# Side-chain swaps in a minibinder against an archaeal GTPase domain

A strand-borne methionine sits among the hydrophobic side chains of the binding site on the target, a GTPase domain-containing protein from a Candidatus Jordarchaeia archaeon. The 66-residue minibinder meets it with an N-terminal loop and two helices.

Target sequence: MNQFKVVVAGPRASGKTEIVSRLAEKFGGKGVIHIDAAGSTVCMDYTYFDVDGSRFHFFGTPGADQFSVVRKSLSKGLNALLLVVNNGDSDSLSKARVIYEEIVGNREVPTVVALNEKNPEASLFLNEVKNVFNVPDSNIITVNAKSGEGVEKLFSEMIKVITNHYFKNST

Starting binder: QIKVPFAITEEDFKKVFDQISKYFKSFLKKNKKKMSPKEYKKVKKKFDKFFDSLKIILSLDLKLSQ

This is the structural model for those sequences.
């Protein structure tokens, strides 16, 4: 059985815990853990579930600036990055860029960006997100973390980036 | 054929634990005078519960790397 480690990262209050919760709800998540402390400044999450004979482990990481070492340590051996950004929020995008560079560095890491729509009237220009993370449009998925809308497509794209990287990487 | 390493080490476990512990100690020290004794005890208990669950999460990653 193939097992994949997915790190869920993004700035504080971007909706990471909600996205992990919606994934667990939609896919029959097991081992569900959500923890937070210090006014939700320190949040971590875990779940796993099986799809098509493969197991996917999701590790939600703390997003506050002071936890750089924590994020880097938790990201060792990751197979993919799920990067969460508040849609229409330039500060969220700037902070997410720092977290992305911190986790990915000079490695090739399959990455999907979740644009969380906390406010339906808010918008973030797609080109800015594409340029910051150097990913194609198909790897940027709009979600509503509260309702769960878009979460199934988010996971479907995660599978595609993982399989393309690990199954098509023949030279 | 694809071998996927879950690769946090015991050193990484210790780094994560120590960093969060340092932050919680600083948080308690900084905010002690802003809280009643009852509030302080409640916050400290929440930190202890956080660490119990943190150990579980980190041990899952270690175990998968086996």
């Amino acid at each position: 059985m193939n097992q994949f480690k997915v790190v869920v990262a993004g700035p504080r209050a971007s909706g990471k815990t909600e996205i992990v919760s919606r994934l667990a709800e939609k896919f029959g998540g097991k081992g569900v853990i959500h923890i937070d402390a210090a006014g939700s400044t320190v949040c971590m999450d875990y779940t796993y579930f099986d799809v098509d004979g493969s197991r996917f482990h999701f590790f939600g990481t703390p997003g506050a600036d002071q936890f750089s070492v924590v994020r880097k340590s938790l990201s060792k051996g990751l197979n993919a990055l799920l990067l969460v950004v508040n849609n229409g929020d330039s500060d969220s995008l700037s902070k997410a860029r720092v977290i992305y560079e911190e986790i990915v560095g000079n490695r090739e890491v399959p990455t999907v960006v979740a644009l969380n729509e906390k406010n339906p009237e808010a918008s973030l220009f797609l080109n800015e997100v594409k340029n910051v993370f150097n990913v194609p449009d198909s790897n940027i998925i709009t979600v509503n973390a509260k309702s769960g809308e878009g979460v199934e497509k988010l996971f479907s794209e995660m599978i595609k980036v993982i399989t393309n990287h690990y199954f098509k990487n023949s030279t | 054929q694809i071998k996927v390493p879950f690769a946090i080490t015991e050193e990484d476990f210790k780094k994560v634990f120590d960093q969060i512990s340092k932050y919680f100690k600083s948080f308690l020290k900084k905010n002690k005078k802003k809280m009643s004794p009852k509030e302080y005890k409640k916050v400290k208990k929440k930190f202890d519960k956080f660490f119990d669950s943190l150990k579980i999460i980190l041990s899952l990653d270690l175990k998968l790397s086996q």

All structures and outcomes here are predictions, with no binding measurements behind them. Each round modifies the incumbent, the best design so far. Swapped residues belong to the binder, and the residues they contact belong to the target.

## Round 1

Ile2→Leu and Phe6→Tyr alter the loop, and Lys46→Ile alters helix 2. Ile2 contacts target Tyr166 and Phe167, Phe6 meets Phe4, Lys5 and His57, and Lys46 grazes Asp36. The variant greatly underperforms in silico. Leu2 keeps its partners and adds Phe4, but Tyr6 leaves its site and Ile46 makes no stable contact. The displaced ring may be the main cost.

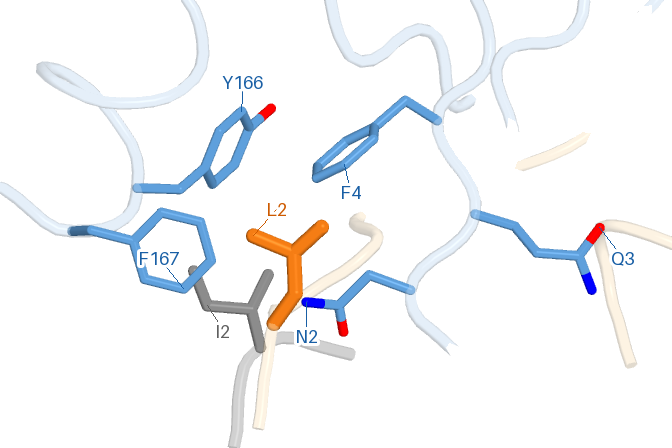
Ile2→Leu near target Phe4, Tyr166 and Phe167, with the old side chain gray, the new one orange and target residues blue. Only one of the repeated predictions is pictured each time, with dashes for its possible hydrogen bonds; the description keeps to bonds found in a majority of the models.

## Round 2

Ala7→Lys and Ile8→His change loop residues that skim the surface around target Lys76, while Phe47→Tyr changes a helix 2 contact with Ala37 and Ala38. The set is computed to be unfavorable. His8 hydrogen-bonds to the Ser73 backbone, but Tyr47 retains only Ala37, and the new bond may not repay the lost packing.

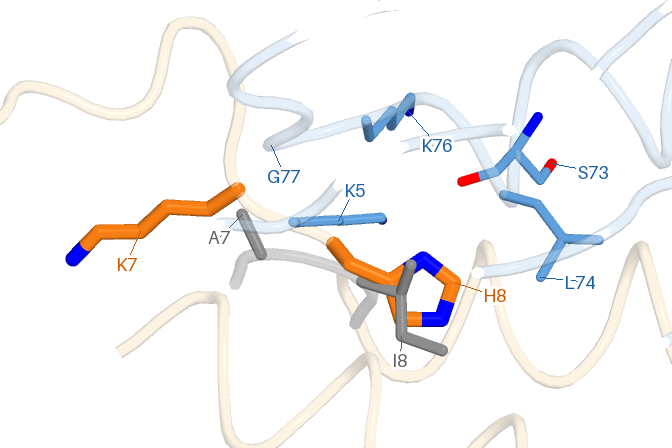
Ile8→His and Ala7→Lys beside target Ser73, Lys76 and Gly77.

## Round 3

Ile2→Ser accompanies Ile20→Leu and Phe27→Met in helix 1. Ile2 touches target Tyr166 and Phe167, Ile20 touches Val42, and Phe27 touches Ala38. These swaps are expected to reduce affinity sharply. Ser2 disengages, Leu20 moves to Phe67 and Val70, and Met27 keeps Ala38. Serine is probably too small and polar to cover the aromatic pair.

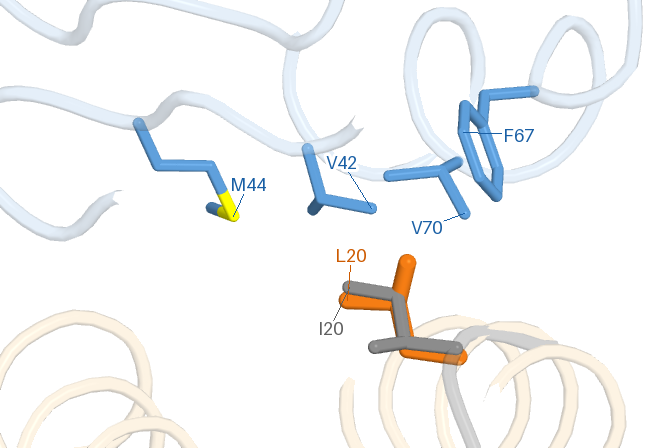
Ile20→Leu among target Val42, Met44, Phe67 and Val70.

## Round 4

Helix 2 receives Phe47→His, Phe50→Tyr and Ser53→Val. Phe47 rests on target Ala37 and Ala38, Phe50 spans Ile35 to Ala37 plus Val42 and Met44, and Ser53 meets Ile35. The combination is predicted to be tolerated without gain, so the incumbent stays. His47 only brushes Ala37, Val53 keeps Ile35, and Tyr50 trades Met44 for a hydrogen bond to the Val42 backbone. Gains and losses may cancel.

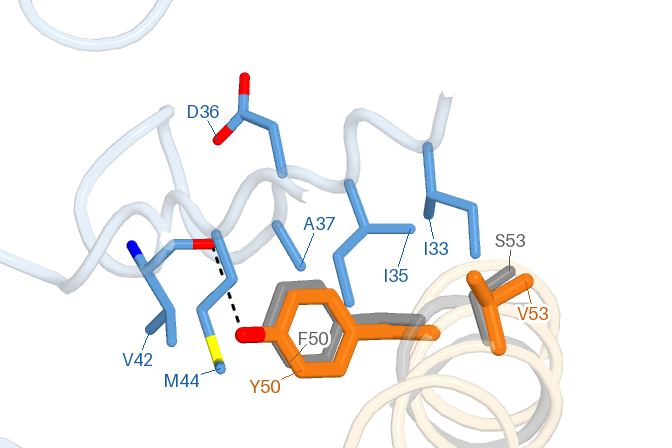
Phe50→Tyr and Ser53→Val near target Ile35, Val42 and Met44.

## Round 5

Ala7→Pro and Ile8→Met replace loop residues in faint contact with the target, Ala7 at Lys76 and Gly77, and Ile8 at Lys5, Ser73, Leu74 and Lys76. The pair strongly outperforms the incumbent in silico and is carried forward. Both new residues still touch lightly, but binder Val4 gains Gly77, Phe6 gains Arg107, and Lys46 forms a salt bridge with Asp36. Proline restricts the backbone, so the pair may work by positioning the neighboring loop.

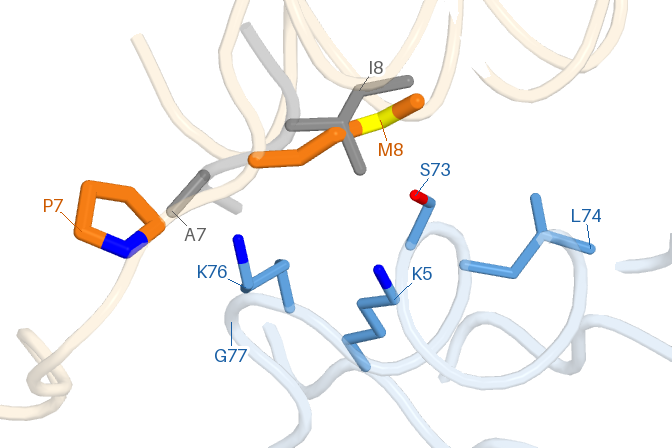
Ile8→Met and Ala7→Pro beside target Ser73, Lys76 and Gly77.

## Round 6

Phe47→Leu, Ser53→Gly and Leu54→Met alter helix 2 where it meets target Ala37 and Ala38, Ile35, and Met44, respectively. The result is predicted to be severely damaging. The binder shifts, with Leu47 on Ile35 and Met54 on Ile33, Tyr46 and Phe59, while helix 1 loses some contacts. Glycine may also destabilize helix 2, although its effect is not isolated.

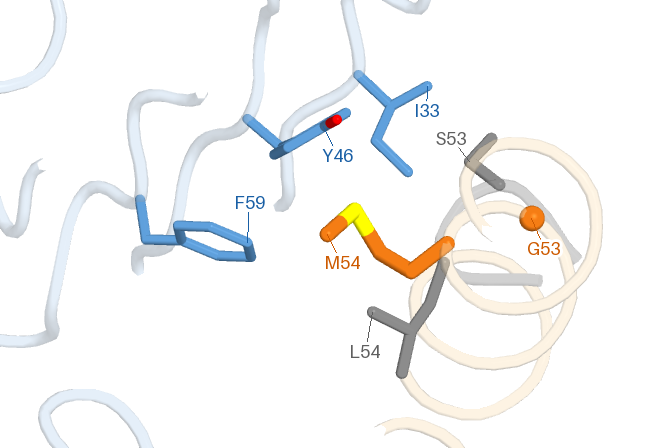
Leu54→Met and Ser53→Gly near target Ile33, Tyr46 and Phe59, with the old binder superposed on the new pose.

## Round 7

The swaps are Ile2→Ser, Asp12→Phe and Asp61→Ile. Ile2 lies against target Phe4 and Phe167, while Asp12 in helix 1 and Asp61 in helix 2 form salt bridges with Lys76 and Lys5, respectively. Together they are computed to be highly unfavorable. Ser2 retains only Phe167, Phe12 meets Ser73 and Leu74, and Ile61 meets Tyr46 and Phe59. Depriving both lysines of these polar partners probably contributes.

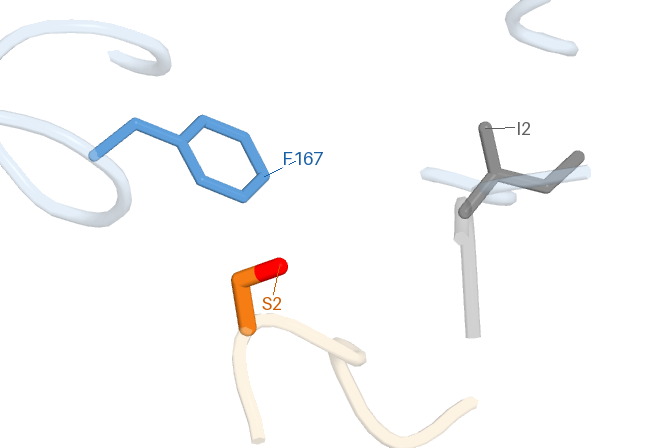
Ile2→Ser beside target Phe167, with the old binder overlaid on the new pose.

## Round 8

Pro7→Thr joins Tyr23→Asn and Phe24→Asn. Pro7 skims target Lys76 and Gly77, and the two helix 1 rings together cover Ala37, Thr41, Val42, Gln66 and Phe67. In silico, this design underperforms by a wide margin. Thr7 hydrogen-bonds to the Gly77 backbone, but binder Phe6 loses its own backbone bond there. Asn23 keeps only Phe67 and Asn24 makes glancing contacts, suggesting that short amides cannot cover this largely nonpolar patch.

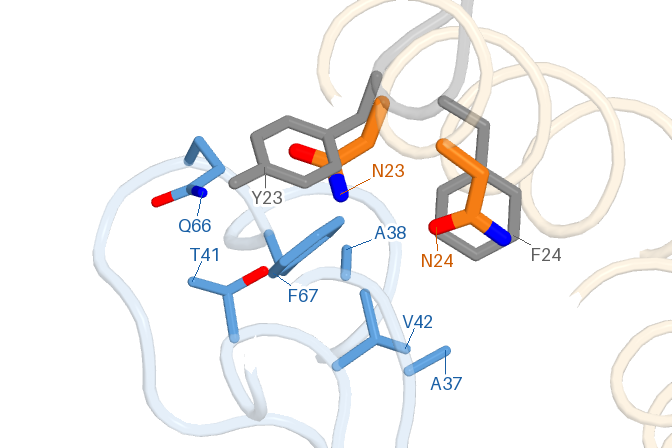
Tyr23→Asn and Phe24→Asn facing target Ala37, Val42 and Phe67.

## Round 9

Phe27→Tyr, Phe50→Ala and Asp61→Ser span both helices. Phe27 touches target Ala38, Phe50 covers the strand surface around Ile35, Val42 and Met44, and Asp61 pairs with Lys5 beside Phe59. The swaps are expected to enhance affinity, and all three enter the incumbent. Tyr27 keeps Ala38, Ser61 hydrogen-bonds to Lys5, and Ala50 scarcely reaches the target. Binder Ile20 gains Phe67 and Val70, and Tyr23 gains Ala38, so removing bulk may let helix 1 settle differently.

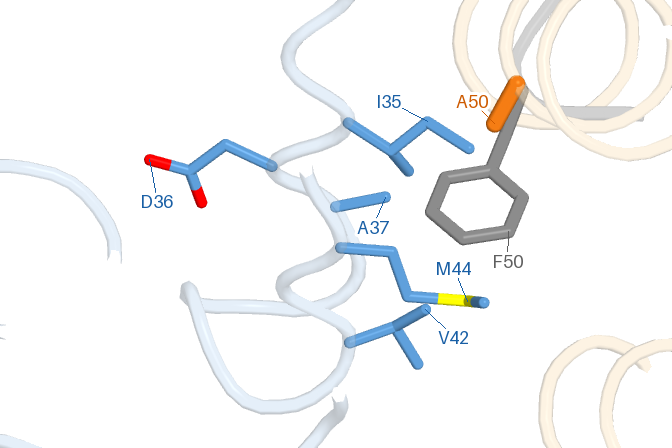
Phe50→Ala over target Ile35, Ala37, Val42 and Met44.

## Round 10

Ile2→Val, Phe47→Tyr and Leu58→Val come next. Ile2 contacts target Phe4, Tyr166 and Phe167, Phe47 contacts Ala37 and Ala38, and Leu58 in helix 2 grazes Leu74. This set is predicted to be damaging. Val2 loses Phe167 while gaining a backbone hydrogen bond with Asn79, Tyr47 disengages, and Val58 still grazes Leu74. Thinner hydrophobic coverage is a plausible cause.

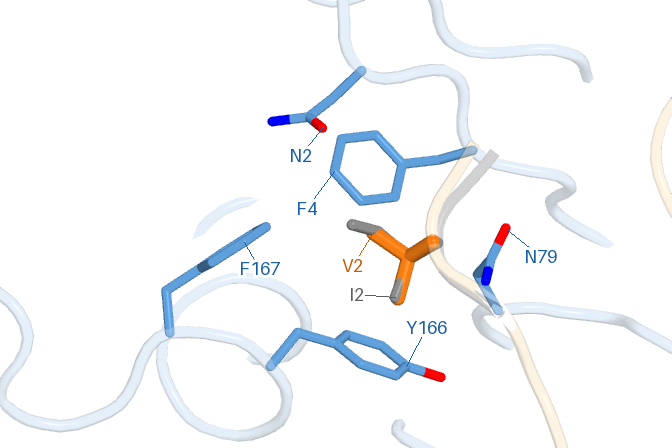
Ile2→Val near target Phe4, Asn79, Tyr166 and Phe167.

## Round 11

Phe24→Val shrinks a side chain lying on target Ala37, Ala38 and Val42, while Leu60→Trp enlarges a helix 2 residue on Tyr46 and Phe59. The variant underperforms in silico. Trp60 adds His57, but Val24 has no lasting contact, which suggests that position 24 needs a longer reach.

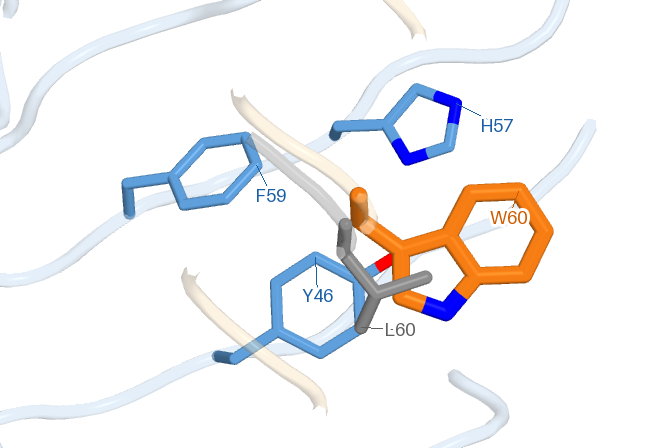
Leu60→Trp against target Tyr46, His57 and Phe59.

## Round 12

This round combines Asp12→Trp, Ile20→Arg and Ser61→Thr. Asp12 pairs with target Lys76, Ile20 sits among Val42, Phe67 and Val70, and Ser61 bonds to Lys5. The change is computed to be strongly unfavorable. The binder cannot be placed reliably, so no new contacts are available to explain it. Forcing a charge into a hydrophobic patch and removing a salt bridge are both possible causes.

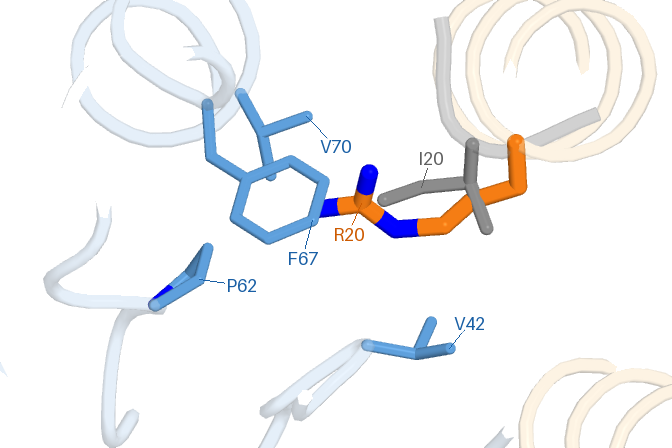
Ile20→Arg with target Val42, Pro62, Phe67 and Val70.

## Round 13

Asp12→Gln neutralizes the residue contacting target Ser73 and Lys76, and Phe47→Trp enlarges the ring on Ala37 and Ala38. A large reduction in affinity is expected. Gln12 touches Lys76 without a salt bridge. Trp47 extends to Val42, while binder Phe24 loses Ala37, Ala38 and Val42, apparently crowded out by the indole. Either effect could be responsible.

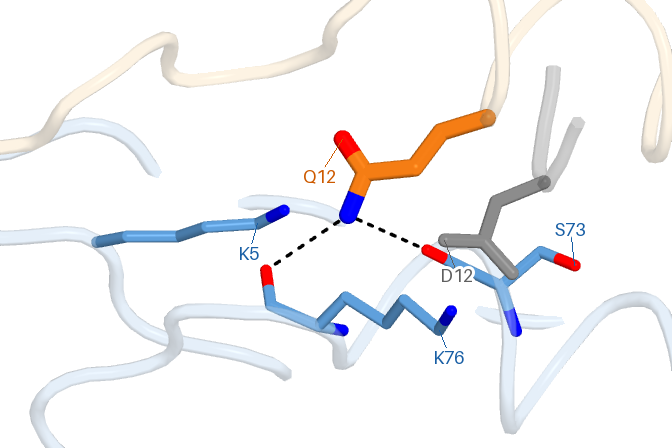
Asp12→Gln near target Lys5, Ser73 and Lys76.

## Round 14

Ile20→Val shortens the residue facing target Val42, Phe67 and Val70. In helix 2, Ile57→Val alters contacts with Ile33, Ile35, Tyr46 and Phe59, and Leu64→Gln those with Gln3, Lys5, His57 and Phe59. The trio is predicted to be very damaging. Val20 loses stable contact, Val57 keeps only Ile33, and Gln64 merely brushes the surface. These sites probably need larger nonpolar groups.

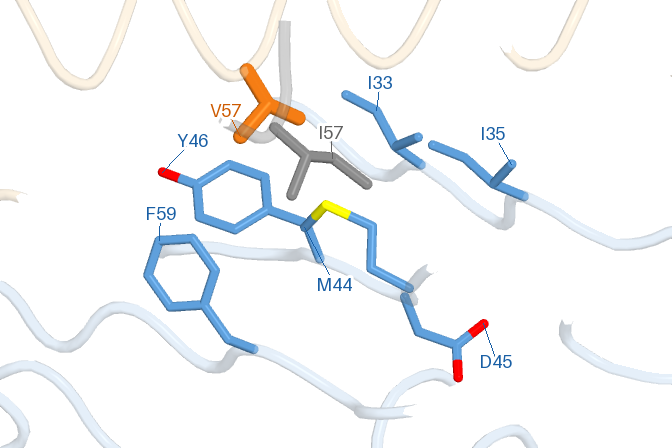
Ile57→Val over target Ile33, Ile35, Tyr46 and Phe59.

## Round 15

Phe47→Gln and Ile56→Ala replace helix 2 residues that rest on target Ala37 and Ala38, and on Ile33, respectively. The computed effect is roughly neutral, and the incumbent is retained. Both new side chains make only marginal contact, so the original interactions appear dispensable.

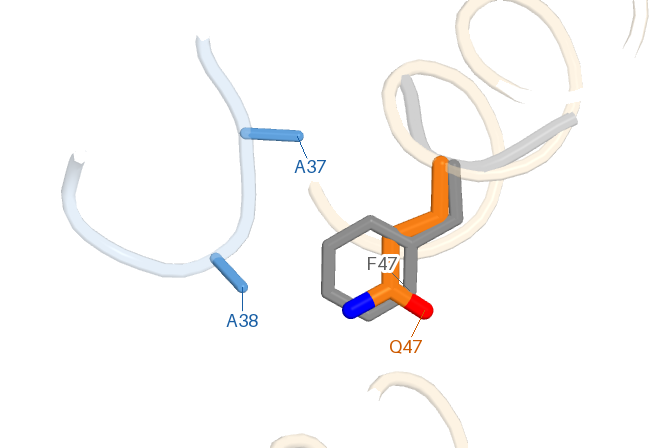
Phe47→Gln beside target Ala37 and Ala38.

## Round 16

Met8→Ile restores the starting residue at a loop contact with target Lys76, and Gln19→Lys charges a helix 1 position touching Val69 and Val70. The design underperforms heavily in silico. Ile8 moves to Leu74, while Lys19 meets Phe67 and Val70 and hydrogen-bonds to the Gln66 backbone. Binder Val4 and Phe6 lose their hold on Gly77, and Phe6 leaves Arg107, so a rearranged loop may be the cause.

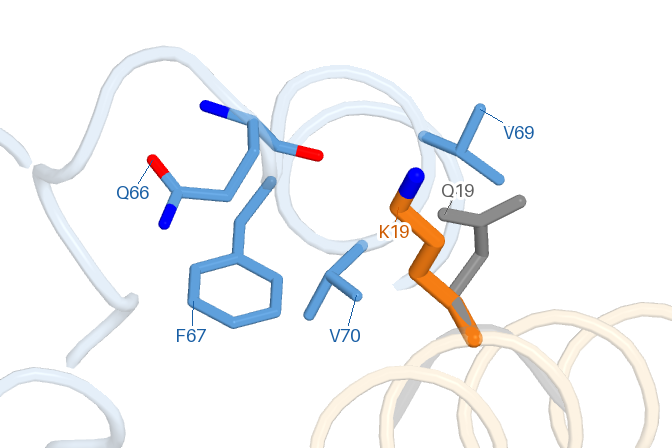
Gln19→Lys near target Gln66, Phe67, Val69 and Val70.

## What the target wants from a binder

The best design comes from round 9 and far outperforms the start in silico, with a confidently predicted interface. It carries Ala7→Pro, Ile8→Met, Phe27→Tyr, Phe50→Ala and Asp61→Ser.

Final binder: QIKVPFPMTEEDFKKVFDQISKYFKSYLKKNKKKMSPKEYKKVKKKFDKAFDSLKIILSLSLKLSQ

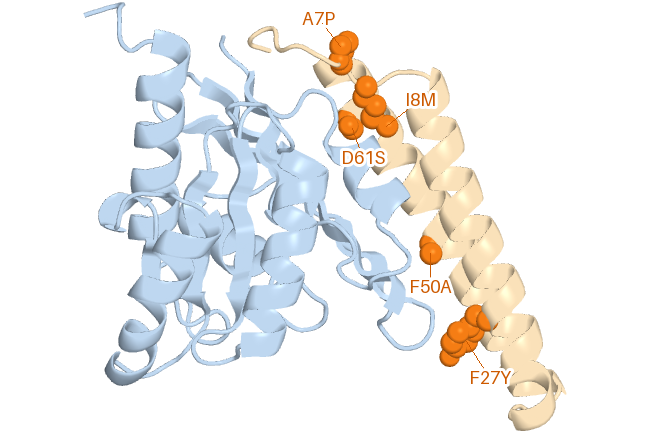
The final complex, with the target pale blue, the binder pale orange and side chains that differ from the start as orange spheres.

Because swaps come in groups, preferences at single positions are inferences. In the binder's loop, the predictions favor Ile2 against target Phe4, Tyr166 and Phe167, and Pro7 with Met8, alongside a backbone bond from Phe6 to target Gly77. In helix 1, they favor acidic Asp12 opposite target Lys76, with aliphatic Ile20 and aromatic Tyr23 and Phe24 around target Val42 and Phe67. In helix 2, they favor hydrophobic Ile57 and Leu64 near target Phe59, and a small polar residue at 61 for target Lys5.

Bulk appears optional at binder positions 47, 50 and 56. The predictions disfavor designs that shorten the main hydrophobic anchors or make them polar, remove the charge at 12, crowd Phe24, or pull the loop away from target Gly77.